Q: The target is a DUF2969 domain-containing protein from Vagococcus, possibly just one domain of it: MKKNKSVEVELNEVTVQRNGEMVTIYQLTSGKTVIGEITELSENKFQVSSGTSFNLFTKSIDSGCEELLRYWNLTN

The starting binder is a nanobody: QVQLVESGGGLVQAGGSLRLSCAASGRTSSIYVMAWFRQAPGKEREFVAAVSKLRITSYADSVKGRFTISRDNAKNTVFLQMNSLKPEDTAVYYCAAGLRLGPPRLERNYDYWGQGTQVTVSS

Where do they meet?

A: Every structure and outcome here is a computed prediction, plausible but unmeasured. Numbering runs sequentially along each chain, with no antibody scheme.

The site spans strands and a helix. In the binder's CDR2 loop, Thr57 pairs backbone to backbone with target Val9 and Leu11, while Ile56 sits among target Val9, Leu11, Leu28, Cys65 and Leu69. CDR1 and CDR3 reach the helix around target Asp62, and framework Lys64 meets target Glu10 and Asn12.

Q: Is the binder edit Pro104Tyr an upgrade?

A: No, a predicted downgrade. Pro104 in CDR3 only grazes target Tyr26, yet with tyrosine the binder cannot be placed reliably. Proline's rigid ring may help shape the loop. The starting design remains the baseline, the best so far.

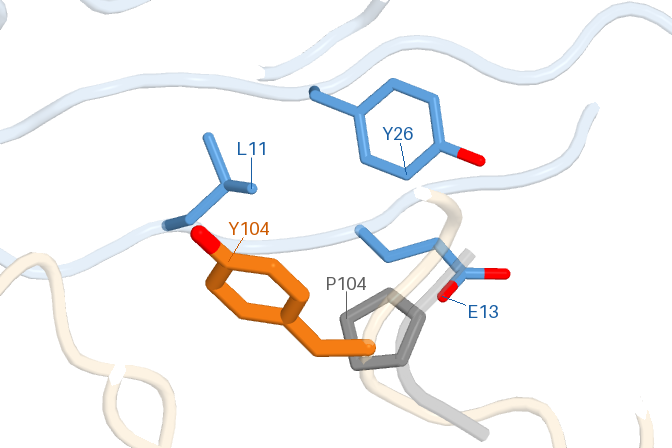
Pro104Tyr is shown with the old side chain gray, the new one orange, and target Leu11, Glu13 and Tyr26 blue. Here and below, any dashes link polar atoms that lie close in one sampled model; the discussion ignores those that don't recur across predictions.

Q: Explain how Ser58Trp with Leu101Arg changes binding.

A: The pair erodes predicted binding. Ser58 in CDR2 hydrogen-bonds to the backbone of target Leu11, and Leu101 in CDR3 rests against target Ile61 and Asp62. The variant has no dependable binding mode. Added bulk or a partly buried charge could be responsible, but the edits cannot be separated.

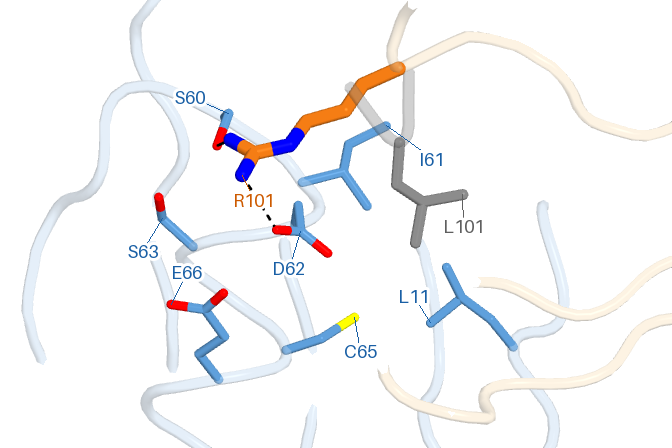
Leu101Arg is shown with target residues including Leu11, Ile61 and Asp62.

Q: Does Tyr32Gly weaken binding?

A: No, it is predicted to strengthen it greatly, and it enters the baseline. Tyr32 in CDR1 lies against target Asp62 and hydrogen-bonds to Glu66. Glycine makes no lasting contact, but binder Arg100 now settles against Asp62. Removing the ring may give CDR3 room to approach the acidic helix.

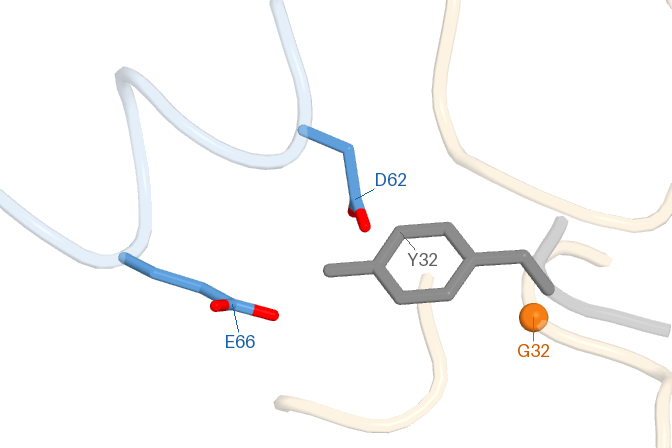
Tyr32Gly is shown with target Asp62 and Glu66.

Q: So if I introduce Leu54Phe and Leu101Tyr, does binding go down?

A: Yes, predicted binding drops sharply. Leu54 in CDR2 touches target Glu66, while Leu101 meets target Ile61 and shares a backbone hydrogen bond with Asp62. With both aromatics, no convincing complex emerges. Either ring might crowd the helix.

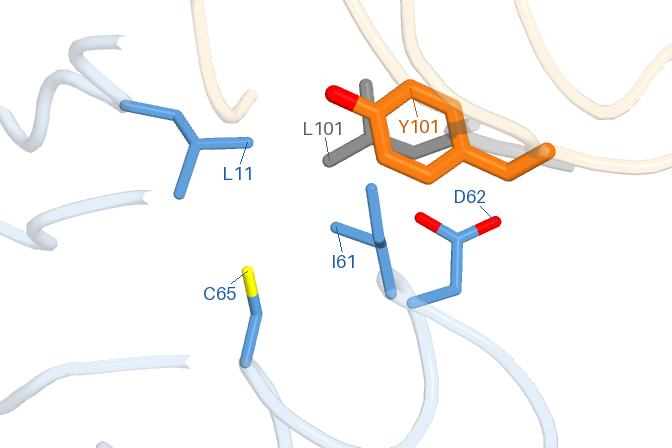
Leu101Tyr is shown with target Leu11, Ile61, Asp62 and Cys65.

Q: Is Leu101Ile an upgrade?

A: No, a large predicted downgrade. Isoleucine keeps the packing and backbone bond with target Asp62 but loses Ile61, although binder Ile56 gains contact with target Leu11. Isoleucine is leucine's size but branches nearer the backbone, so shape seems to matter here.

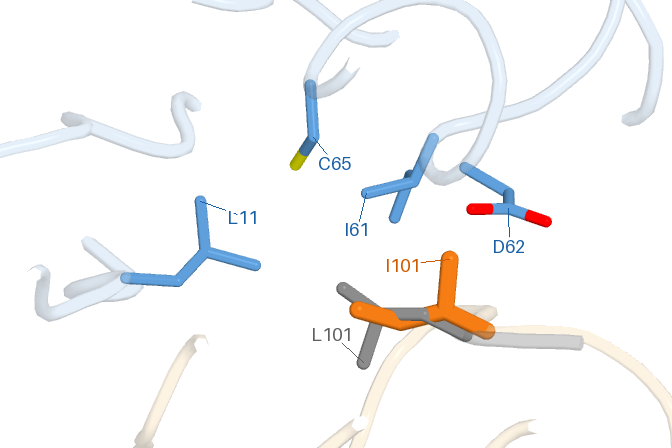
Leu101Ile is shown with target Leu11, Ile61, Asp62 and Cys65.

Q: How do Leu54Phe and Thr57Glu change binding?

A: They are expected to erode it severely. In the baseline, Leu54 meets target Glu66 and Thr57 pairs with the target strand, whereas the variant's placement is uncertain. Glutamate could be repelled by target Glu8 and Glu10, but Leu54Phe also appears in an earlier losing pair, so blame is unresolved.

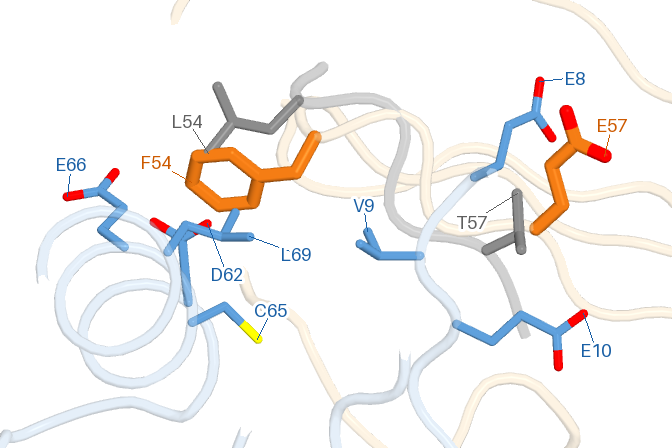
Thr57Glu and Leu54Phe are shown with target residues including Glu8, Val9, Glu10 and Glu66.

Q: Does Pro103Ser weaken binding?

A: No, modelled binding strengthens, and the edit is carried forward. Pro103 in CDR3 touches target Tyr26 and Ile61, and serine keeps only Tyr26. Binder Leu101 also leaves Ile61, while binder Arg105 gains packing against target Glu13. A more flexible loop may settle better toward the strands.

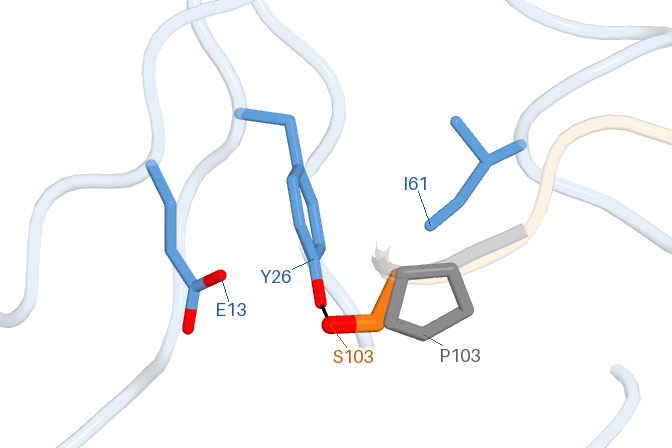
Pro103Ser is shown with target Glu13, Tyr26 and Ile61.

Q: If I introduce Thr57Ile, does binding go down?

A: No, it is predicted to hold about steady, so the baseline stays. Isoleucine preserves the backbone bonds to target Val9 and Leu11 and adds contact with Glu8, without evident benefit. The strand pairing apparently does not need threonine's hydroxyl.

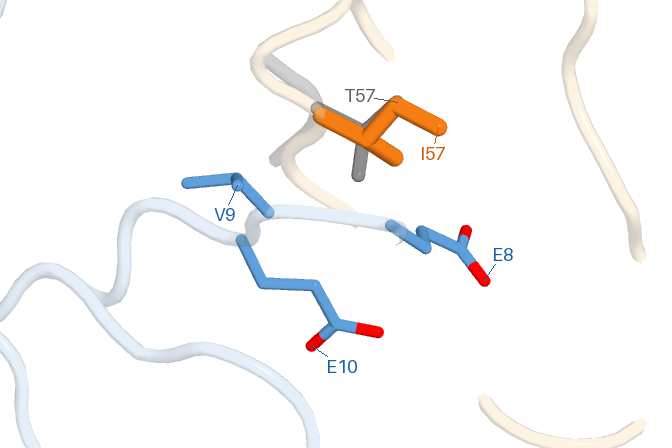
Thr57Ile is shown with target Glu8, Val9 and Glu10.

Q: Is Thr57Phe with Arg105Lys an upgrade?

A: Yes, a predicted upgrade, and both join the baseline. Phe57 keeps the strand pairing and leans on target Glu8. In CDR3, Lys105 retains arginine's packing and salt bridge with target Glu13. The ring may cover the strand better, but isoleucine reaches Glu8 without a gain, and this trial isolates neither edit.

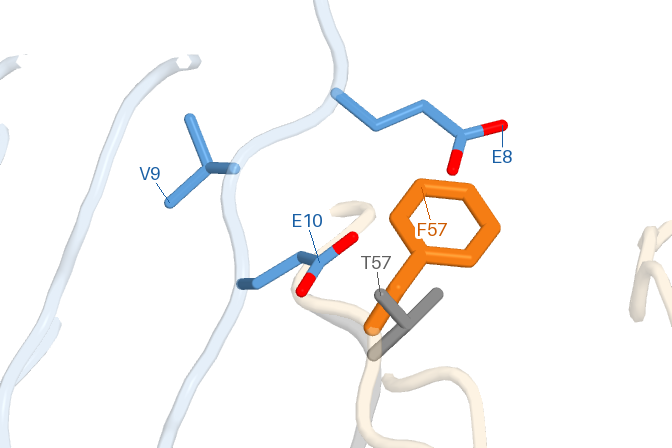
Thr57Phe is shown with target Glu8, Val9 and Glu10.

Q: Briefly, how does Leu101Phe change binding?

A: It erodes computed binding. Leu101 now contacts target Leu11 and Asp62. Phenylalanine keeps both, along with the backbone bond, and reaches Cys65. Meanwhile binder Arg100 trades its packing on Asp62 for a hydrogen bond to target Ser60, suggesting that the ring nudges the loop out of place.

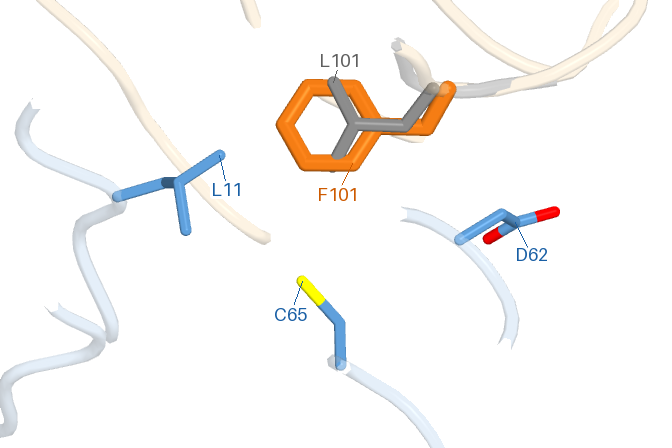
Leu101Phe is shown with target Leu11, Asp62 and Cys65.

Q: Do Ser58Arg and Ser103Leu weaken binding?

A: Yes, substantially, in the prediction. Ser58 bonds to the backbone of target Leu11, and Ser103 sits against target Tyr26. With both enlarged, the binder finds no trustworthy position. Space may be tight at either site, though there are no new contacts to confirm that.

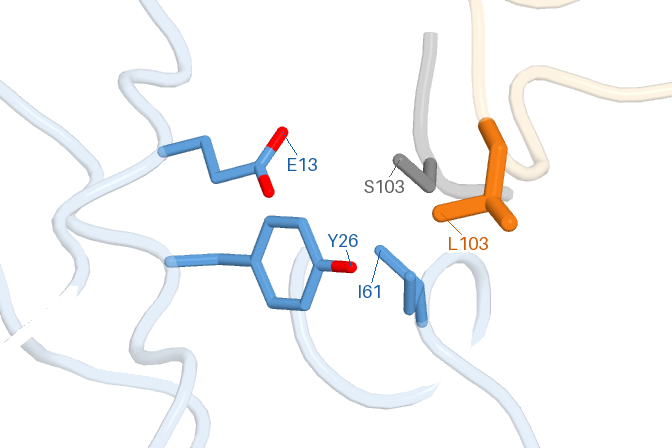
Ser103Leu is shown with target Glu13, Tyr26 and Ile61.

Q: So with Glu107Ala, does binding go down?

A: No, expected binding is about level, and the baseline keeps glutamate. Neither side chain at this CDR3 position engages the target consistently, which probably explains the indifference. Binder Leu54 picks up target Leu69 to no clear effect.

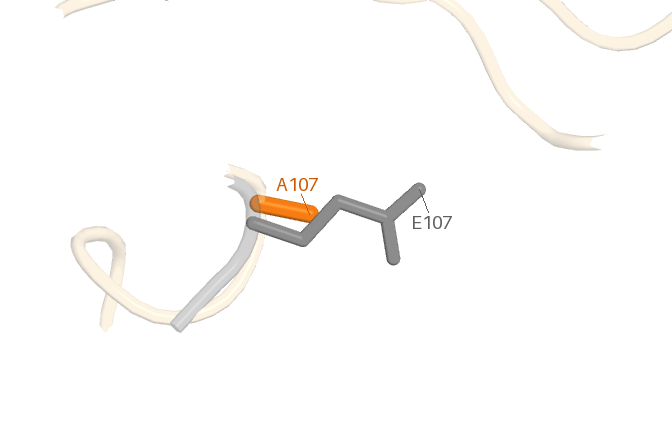
Glu107Ala is shown with no target residue near enough to draw.

Q: Is Leu54His with Arg55Pro an upgrade?

A: Yes, a computed upgrade, and both are carried forward. Position 54 shifts from target Glu66 to Leu69, while its CDR2 neighbor 55 only brushes target Val9 before and after. Binder Ile56 gains target Glu10. Histidine may suit this partly polar helix face, or proline may stiffen the loop, but their shares are unknown.

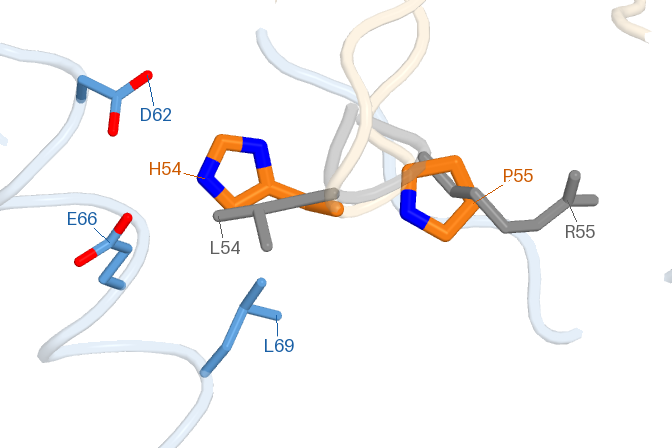
Leu54His and Arg55Pro are shown with target Asp62, Glu66 and Leu69.

Q: What do Pro55Tyr and Ile56Trp do to binding?

A: They erode predicted binding badly. Pro55 hardly meets the target, but Ile56 nestles among target Glu10, Leu11, Leu28, Cys65 and Leu69. The variant yields no reliable arrangement. Tryptophan may overfill that largely hydrophobic pocket, and losing proline may also matter.

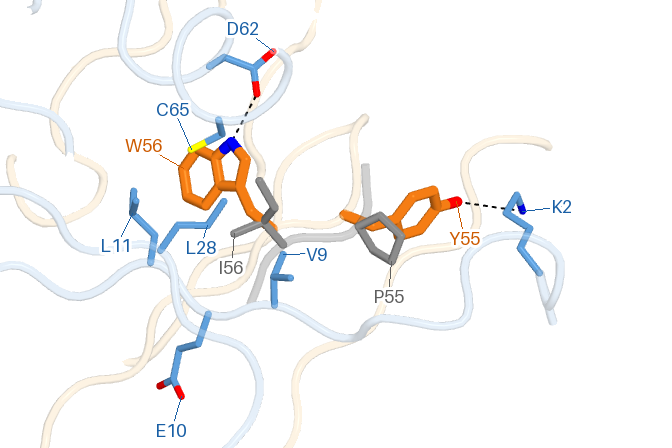
Ile56Trp and Pro55Tyr are shown with target residues including Val9, Leu11, Leu28 and Cys65.

Q: Does Ser58Arg with Leu101Tyr weaken binding?

A: Yes, the modelled loss is large. Arg58 keeps the bond to target Leu11's backbone and adds contact with Asn12. Tyr101 holds Leu11 but loses leucine's packing and hydrogen bonds with target Asp62. Binder His54 gains target Glu66, yet binder Ser103 and Pro104 lose their packing on target Tyr26 and Leu11, respectively. CDR3 appears unseated, though either edit could contribute.

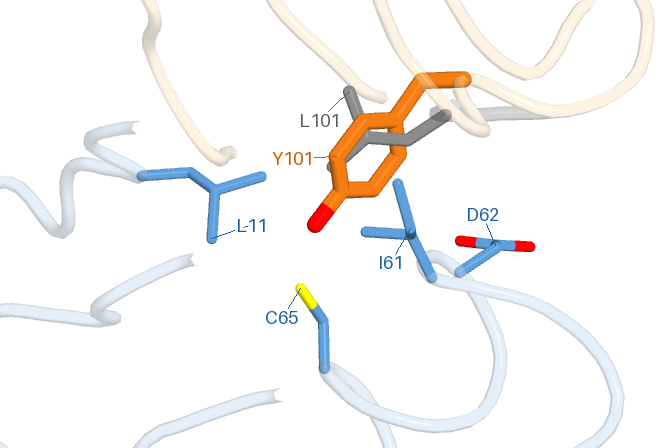
Leu101Tyr is shown beside target Leu11, Ile61, Asp62 and Cys65.

Q: If I introduce Ile56Phe and Ser103Gln, does binding go down?

A: Yes, it is predicted to drop steeply. Ile56 fills the pocket between strand and helix, while Ser103 hydrogen-bonds to target Glu13 and touches Tyr26. How the variant would sit is unclear. Both replacements are larger, so crowding at either position is plausible.

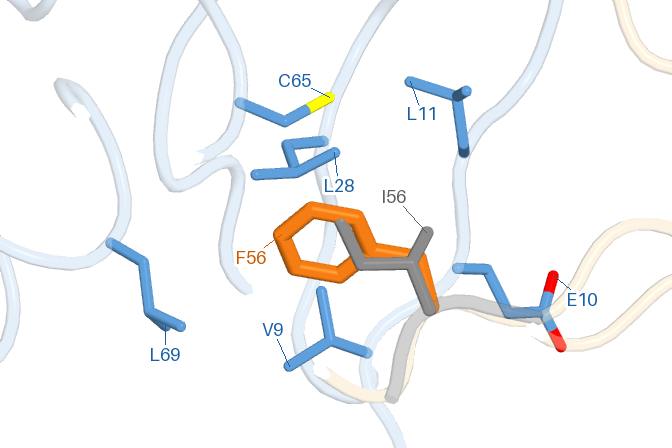
Ile56Phe is shown with target residues including Leu11, Leu28, Cys65 and Leu69.

Q: Is Leu101Trp an upgrade?

A: No, a predicted downgrade. Tryptophan retains target Leu11 and Asp62 and adds Cys65, while binder Ile56 gains target Val9. The backbone-to-backbone bond with Asp62 survives, but a further hydrogen bond to that residue disappears. As with phenylalanine, extra reach seems to cost fit.

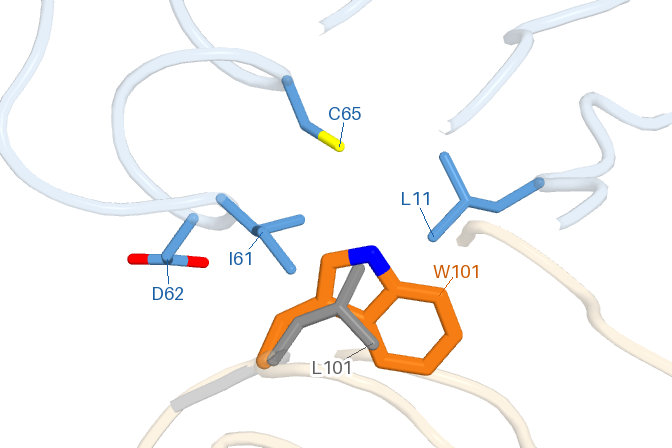
Leu101Trp is shown with target Leu11, Ile61, Asp62 and Cys65.

Q: Explain briefly how His54Tyr with Ser58Leu changes binding.

A: The pair greatly erodes expected binding. Tyr54 keeps target Leu69, adds packing on Asp62 and Glu66, and hydrogen-bonds to Asp62. Leu58 touches target Leu11 but forfeits serine's hydrogen bond. Binder Leu101 moves from target Leu11 to Ile61, and binder Ser103 exchanges its Glu13 bond and Tyr26 packing for a hydrogen bond to target Tyr26. The lost strand bond or the CDR3 shift may outweigh the gains.

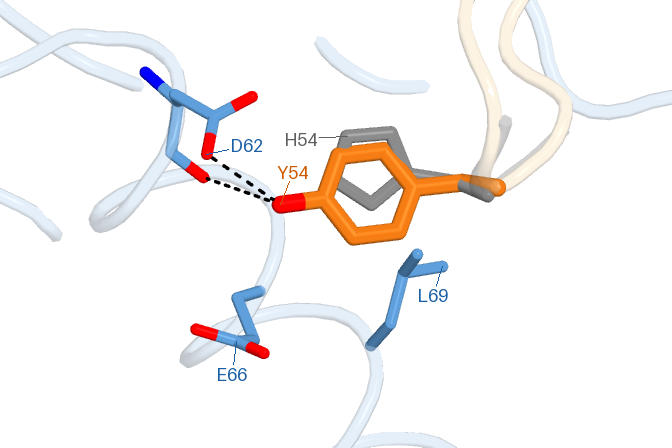
His54Tyr is shown with target Asp62, Glu66 and Leu69.

Q: Which design comes out best overall?

A: The one carrying Tyr32Gly, Leu54His, Arg55Pro, Thr57Phe, Pro103Ser and Arg105Lys. It is predicted to be far better than the start, with a confidently modelled interface.

Its sequence is: QVQLVESGGGLVQAGGSLRLSCAASGRTSSIGVMAWFRQAPGKEREFVAAVSKHPIFSYADSVKGRFTISRDNAKNTVFLQMNSLKPEDTAVYYCAAGLRLGSPKLERNYDYWGQGTQVTVSS

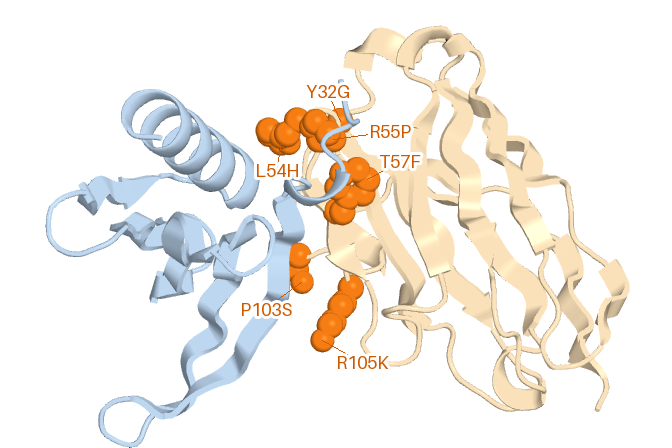
The final complex is shown with the target pale blue, the binder pale orange, and side chains that differ from the start as orange spheres.

Q: What does this target want from a binder?

A: The predictions favor a CDR2 that pairs its backbone with target Val9 and Leu11. Binder position 57 does this with threonine, isoleucine or phenylalanine, flanked by Ile56 in the hydrophobic pocket and a small hydrogen-bonding Ser58. His54 with Pro55 is favored as a pair, as is Phe57 with Lys105.

In CDR3, they favor leucine at 101 against target Leu11 and Asp62, serine at 103 by target Glu13 and Tyr26, and proline at 104. Glycine at 32 brings a large predicted gain, possibly by letting binder Arg100 reach Asp62.

They argue against isoleucine or aromatic rings at 101 and tyrosine at 104. Larger residues at 56, 58 and 103, phenylalanine or tyrosine at 54, and glutamate at 57 also look unfavorable, though that evidence comes only from paired edits. Added contacts alone do not improve predicted binding, and side chains that keep both loops seated seem to matter more.